The starting design is a 71-residue minibinder that lays its helices, and the loop between the first two, against a MarR-family transcriptional regulator from Megasphaera. All structures and effects on binding described here are a model's estimates, and none has been measured.

Target sequence: MNYLHAGHDFGIINMRSQAYITEACQPWNLSYSEYVALMNLYDLDGCSQSELCKEMKADKALVARSLKTLEEKGYVCRRQKDGDRRFKFIYLTPKARGIQGELEGLLETWITYLVEGFEEAKRDEMFAMMHAVAERASNVSMSDVKNEGEMKR

Starting binder: DDLSDEEVDELIERFLVGETNAEQVRQLMRLIDNDPDVRRRYWKAFPEFVASGDGKFSKYSFLGPFSPFLS

Folding the sequences together gives this model.
């Protein structure tokens, strides 16, 4: 396996997935970052912006811009808790709840397309291996990578 | 398309952070498919974006909960 080809393959999947989702979201006028924010909020309705940023593992400025535009489009509203102006909480509107099934369906449709033609057992194995790799990448620190390299000397 | 080099670079950057709309995405995909210079600029920007590790763009591209393989 050529490592450069694997990196490029991840790049293609990332690029085309974002393009697909953005185009499919045109009826609702959602950007990709707005789509991602909504998908997280379906599990985090009523969370703070700080909690959303942690869950998304995303830059605060990007999340703030996405929340502002989502609010302008009527998908979320932000409220202060009991008069405390320092803390804002983010709530899904009925408009956002009304499209949840359609947005979830976009992901299922895309993944089904990508894996069409693979035997079910191979798809399951591939997803399990990809999940394991993603978990390792999500939890790594630079010291962990350096220690592994030193052991292999 | 008649975009300047700066407009192409801005479109690529906006895409990498997930802030393009459907029209902009179609435009960028068309450019990547049909213009070797834009294709080269995208793939140059994408690896540098990923390799920075601490860059603003690398956080946006990979860390959203829209990882179909993490959820």
């Amino acid at each position: 396996m050529n490592y450069l080809h694997a990196g490029h393959d991840f790049g293609i999947i990332n690029m085309r997935s974002q393009a697909y989702i953005t185009e499919a979201c045109q009826p609702w006028n959602l950007s990709y970052s707005e789509y991602v924010a909504l998908m997280n909020l379906y599990d985090l309705d009523g969370c703070s912006q700080s909690e959303l940023c942690k869950e998304m593992k995303a830059d605060k400025a990007l999340v703030a811009r996405s929340l502002k535009t989502l609010e302008e489009k009527g998908y979320v509203c932000r409220r202060q808790k009991d008069g405390d102006r320092r803390f804002k909480f983010i709530y899904l509107t009925p408009k956002a709840r009304g499209i949840q099934g359609e947005l979830e369906g976009l992901l299922e449709t895309w993944i089904t397309y990508l894996v069409e033609g693979f035997e079910e057992a191979k798809r399951d194995e591939m997803f399990a291996m990809m999940h394991a790799v993603a978990e390792r990448a999500s939890n790594v620190s630079m010291s962990d990578v350096k220690n592994e390299g030193e052991m292999k000397r | 398309d008649d975009l300047s080099d700066e407009e192409v670079d801005e479109l690529i950057e906006r895409f990498l952070v997930g802030e393009t709309n459907a029209e902009q995405v179609r435009q960028l995909m068309r450019l990547i498919d049909n213009d070797p210079d834009v294709r080269r600029r995208y793939w140059k920007a994408f690896p540098e974006f990923v390799a920075s590790g601490d860059g603003k763009f690398s956080k946006y591209s990979f860390l959203g909960p829209f990882s179909p393989f993490l959820s």

The binder's Phe15, Met29, Ile32, Tyr42 and Trp43 gather around the target's Met15. Binder Gly18 makes backbone hydrogen bonds with target Tyr32 and Ser33, while binder Glu19 and Asp33 form salt bridges with target Arg65 and Arg16, respectively. In the binder's long C-terminal loop, Pro68 rests on target Leu107 and Leu70 on target Ala134. Every swap below is made in the binder and judged against the running best, initially this design.

Round 1 makes F57R, which is predicted to be harmless but is not kept. Neither the aromatic ring nor the charged arginine finds a steady partner from this loop position, which may explain the indifference. Binder Leu70 leaves target Ala134 at no apparent cost.

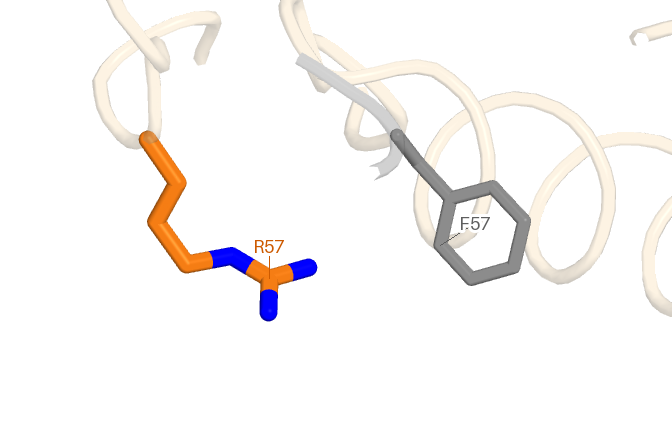
F57R, with the old binder laid onto the new pose and no target residue near enough to draw; close-ups show old side chains in gray, new ones in orange and target residues in blue. Here and below, any dashes link polar atoms that lie close in one sampled model; the description keeps to bonds found in a majority of the models.

In round 2, F15T is computed to be unfavorable. Phe15, in the first helix, packs against target Met15 and Gln18. Threonine retains the backbone hydrogen bond to Gln18 but loses the packing, and the pose shifts. A small polar side chain probably cannot replace the ring's broad nonpolar surface.

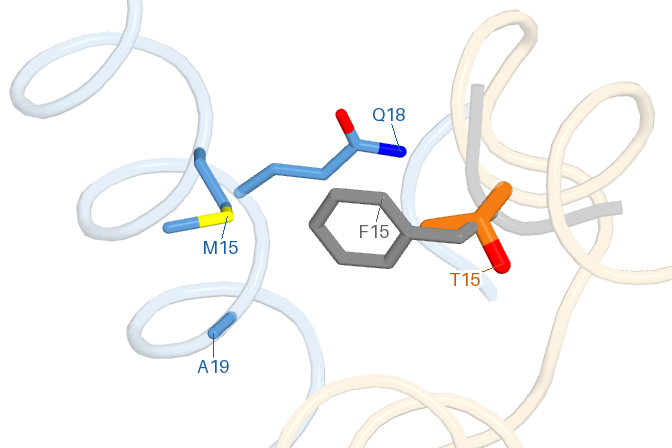
F15T beside target Met15, Gln18 and Ala19.

A22I, in round 3, is predicted to be harmful. Alanine in the second helix sits against target Gln26, and isoleucine reaches Glu23 as well. The pose shifts, bringing binder Asp54 near the like-charged target Asp59. The extra bulk may fit this polar spot poorly, although the contacts do not establish a cause.

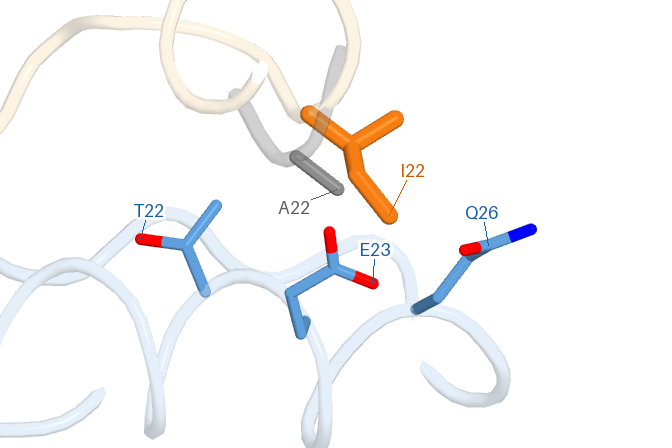
A22I with target Thr22, Glu23 and Gln26.

Round 4 tries F66Y, with no predicted change in binding. Phenylalanine in the C-terminal loop only grazes target Ser17. In the shifted pose, tyrosine grazes target Asn40 instead, and its hydroxyl gains no steady hydrogen bond.

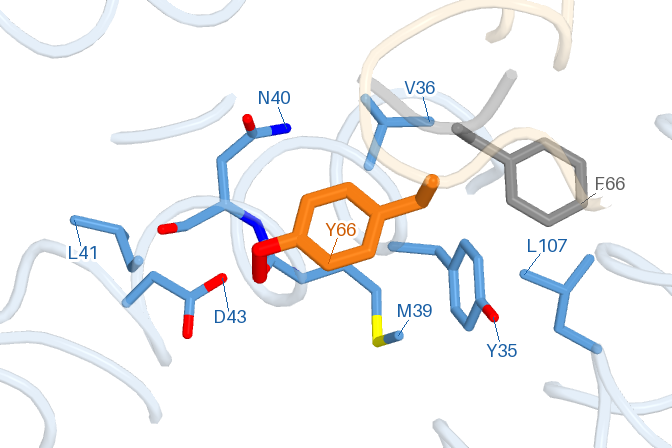
F66Y near target Tyr35, Val36, Met39, Asn40 and Asp43.

F66L follows in round 5 and is computed to be neutral. Leucine packs on target Ile111, a good nonpolar match, but the pose shifts, binder Leu70 loses its contact and binder Asp54 approaches target Asp59. Gains and losses may cancel, and Phe66 stays.

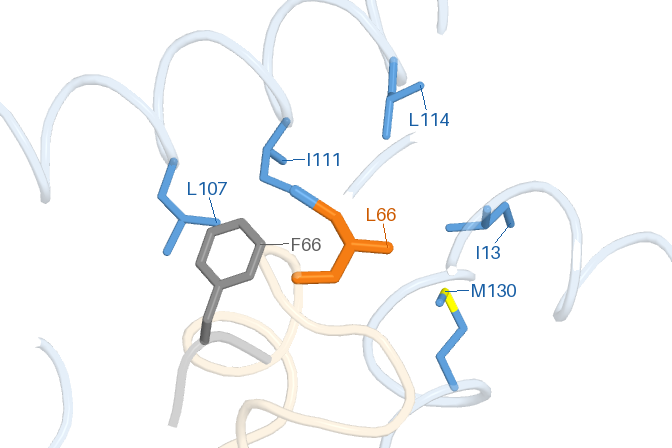
F66L, with the old binder laid onto the new pose, near target Ile13, Leu107, Ile111, Leu114 and Met130.

Round 6 introduces Y42Q, and the prediction is unfavorable. Tyr42, in the third helix, packs on target Met15, whereas glutamine hardly reaches it, and neighboring Trp43 loses its own contact with that methionine. Aromatic rings pair well with methionine's polarizable sulfur, so the swap plausibly loosens the cluster around it.

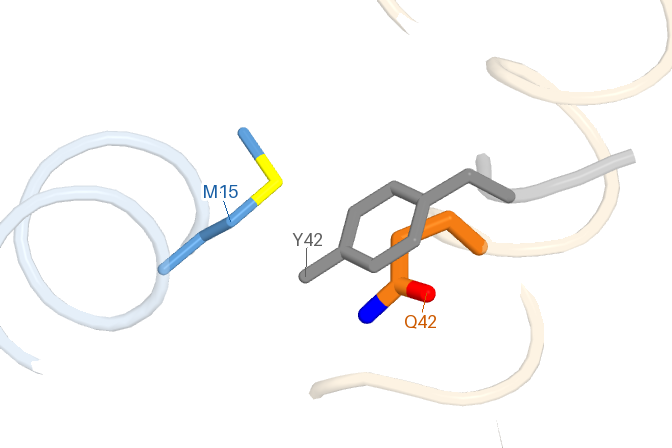
Y42Q beside target Met15.

In round 7, L63V is predicted to be harmless. Leucine has no steady target contact in this loop, and valine merely brushes target Ser17 as the pose shifts. With little apparently lost or gained, the starting design remains the running best.

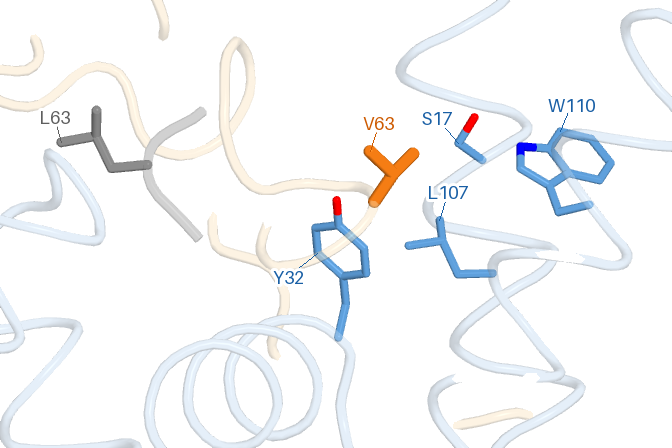
L63V, with the old binder laid onto the new pose, near target Ser17, Tyr32, Leu107 and Trp110.

Round 8 makes K56I, which is predicted to be helpful and becomes the running best. Lysine only skims target Asp59, whereas isoleucine packs on target Leu62 in a shifted pose. A branched hydrocarbon probably anchors the loop here better than a flexible, charged chain. The gain comes although binder Pro68 and Leu70 lose their contacts and binder Asp54 moves close to target Asp59.

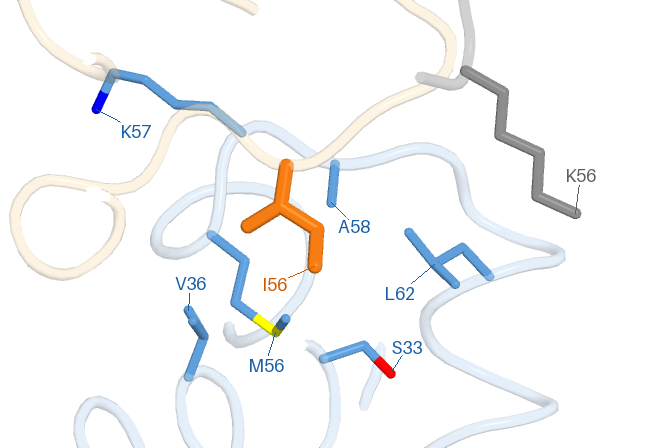
K56I, with the old binder laid onto the new pose, among target Ser33, Val36, Met56, Lys57, Ala58 and Leu62.

Added to that design in round 9, S58T is computed to make no real difference. Serine has no steady partner, and threonine, with its extra methyl group, packs on target Met56. The new contact brings no evident advantage, so serine stays.

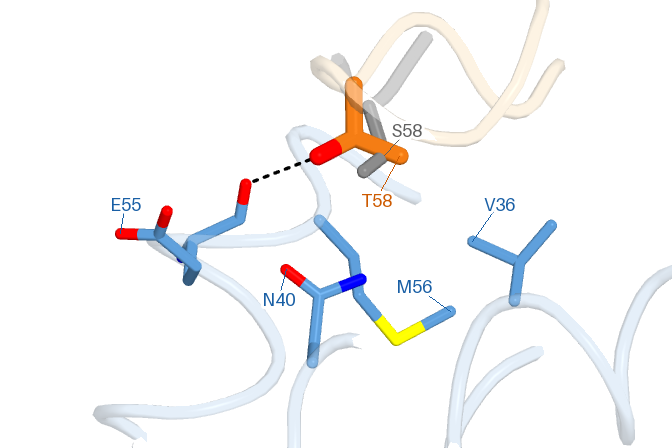
S58T with target Val36, Asn40, Glu55 and Met56.

Round 10 repeats Y42Q, now alongside Ile56, and it is predicted to be very harmful. Packing on target Met15 again dwindles to a faint touch, and this time the pose shifts. The loop contact evidently does not make up for the missing ring.

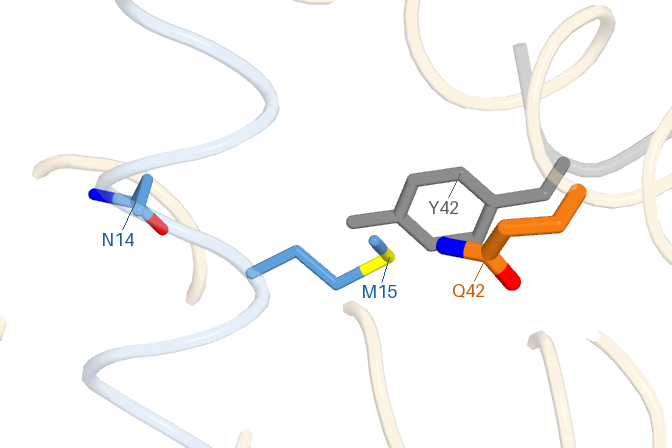
Y42Q near target Asn14 and Met15.

Round 11 combines I56E/F57M/L63F, a set computed to be unfavorable. Glutamate gives up the packing on target Leu62 and only brushes target Lys57. In the shifted pose, binder Met57 packs on that lysine, and binder Phe63 and Phe69 reach target Met130 and Phe127, respectively. Losing the nonpolar anchor is a plausible cause, but the swaps cannot be judged separately.

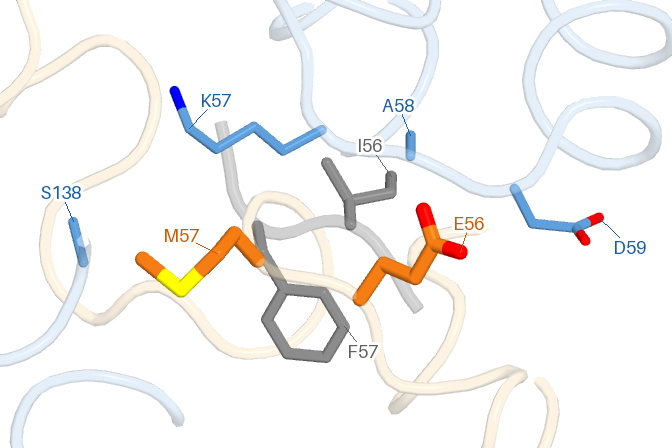
I56E/F57M, with the old binder laid onto the new pose, near target Lys57, Ala58, Asp59 and Ser138.

For E19Q, in round 12, the predicted effect is harmful. Glutamine preserves the packing on target Leu62 and hydrogen-bonds to target Ser33 and Ser66, but it forfeits the salt bridge with Arg65. That charge pair seems worth more than the replacements, even with a new salt bridge between binder Arg26 and target Glu23.

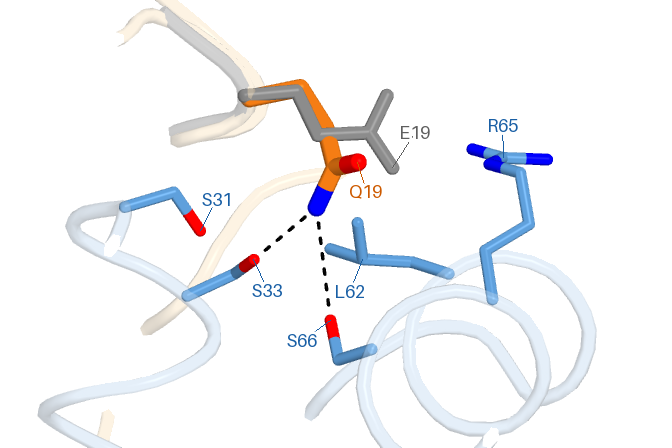
E19Q with target Ser31, Ser33, Leu62, Arg65 and Ser66.

Round 13 returns to F57R, which is now computed to be favorable and joins K56I in the running best. Where phenylalanine had no steady contact, arginine packs on target Lys57 and makes backbone-to-backbone hydrogen bonds with target Met56 and Lys57. Binder Asp54 also no longer sits close to target Asp59. Since the same swap was neutral in round 1, Ile56 probably places the loop where arginine can be useful.

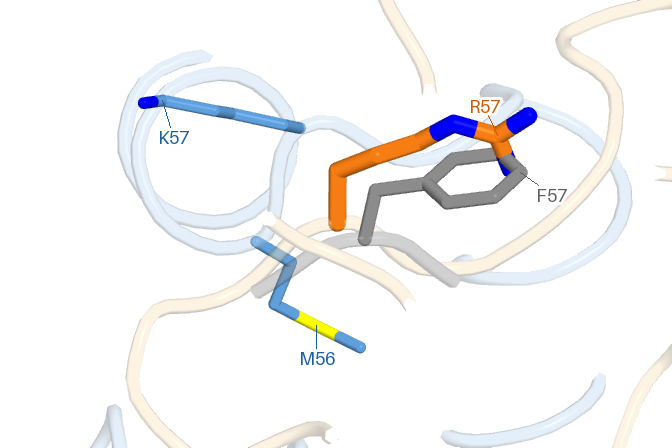
F57R beside target Met56 and Lys57.

In round 14, V17L/T20V/D54K is predicted to be helpful, and all three swaps are carried forward. Leu17, in the first helix, adds target Arg65 to its faint contacts with Ser33 and Leu62. Val20, in the following loop, still brushes target Thr22 and Ser31 but no longer Tyr32. Lys54 lightly touches target Asp59 and Leu62, while binder Phe15 loses its backbone hydrogen bond. Replacing a negative charge with a positive one near Asp59 makes electrostatic sense, but no salt bridge appears and no single swap can be credited.

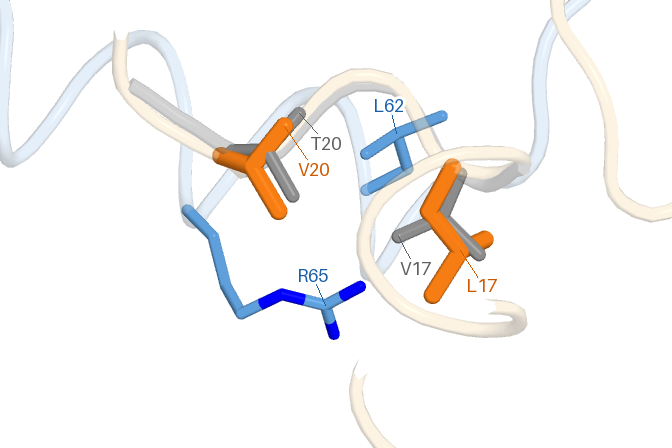
V17L/T20V, drawn with target Leu62 and Arg65.

F62W, in round 15, is predicted to be harmless and is not adopted. Both rings pack on target Ile111 from the C-terminal loop, so phenylalanine appears to be large enough already.

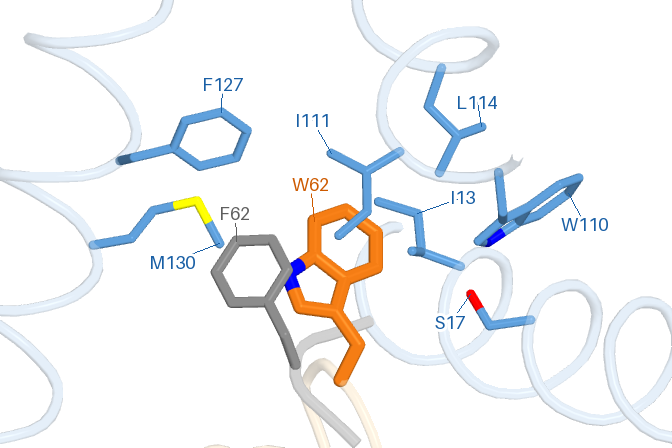
F62W among target Ile13, Ser17, Trp110, Ile111, Leu114, Phe127 and Met130.

Round 16 restores starting residues with V20T/I56K/R57F, and the result is computed to be unfavorable. Position 20 touches the target lightly either way. Ile56 has been nestled against target Ser33, Val36, Met56 and Leu62, whereas lysine makes only glancing contacts. Phe57 keeps the backbone bond with target Met56 but loses both bond and packing with Lys57. Binder Phe15 and Ser61 gain backbone hydrogen bonds, apparently too little to compensate. The result agrees with rounds 8 and 13, though it isolates no swap.

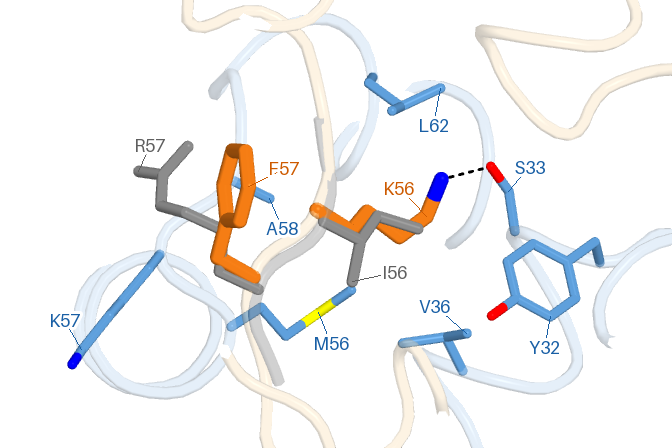
I56K/R57F with target Tyr32, Ser33, Val36, Met56, Lys57, Ala58 and Leu62.

The best design overall is that of round 14, carrying V17L/T20V/D54K/K56I/F57R. It is predicted to be far more favorable than the start, with a confidently modelled interface.

Final binder: DDLSDEEVDELIERFLLGEVNAEQVRQLMRLIDNDPDVRRRYWKAFPEFVASGKGIRSKYSFLGPFSPFLS

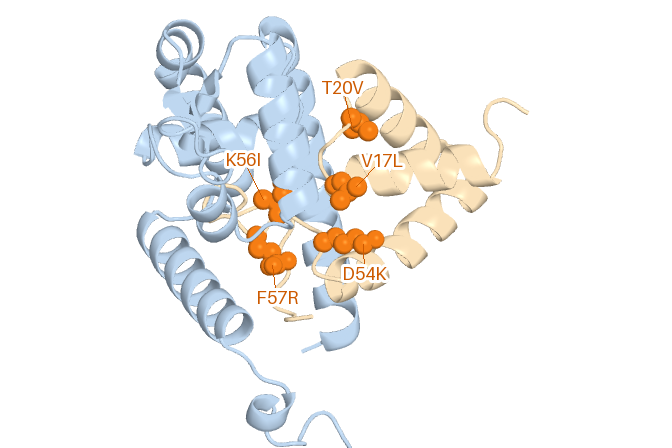
The whole final complex, with the target in pale blue, the binder in pale orange and side chains that differ from the start as orange spheres.

The predictions favor a binder that surrounds target Met15 with large nonpolar side chains, particularly the rings of Phe15 and Tyr42, supported by Met29, Ile32 and Trp43. They favor a small residue at binder position 22 and an acid at 19 to pair with target Arg65. The backbone bonds of binder Gly18 and the salt bridge of binder Asp33 persist, though neither position was varied.

In the long loop, the predictions favor a branched hydrophobic residue at 56, against target Val36, Met56 and Leu62, and, once that is present, arginine at 57. In the final model, binder Ser58, Lys59 and Tyr60 extend this patch to target Met39, Asn40 and Asp43, while binder positions 58, 62, 63 and 66 tolerated the single swaps tried. The changes to avoid are polar replacements for the rings at 15 and 42, added bulk at 22, loss of the charge at 19 and, probably, a charged side chain at 56.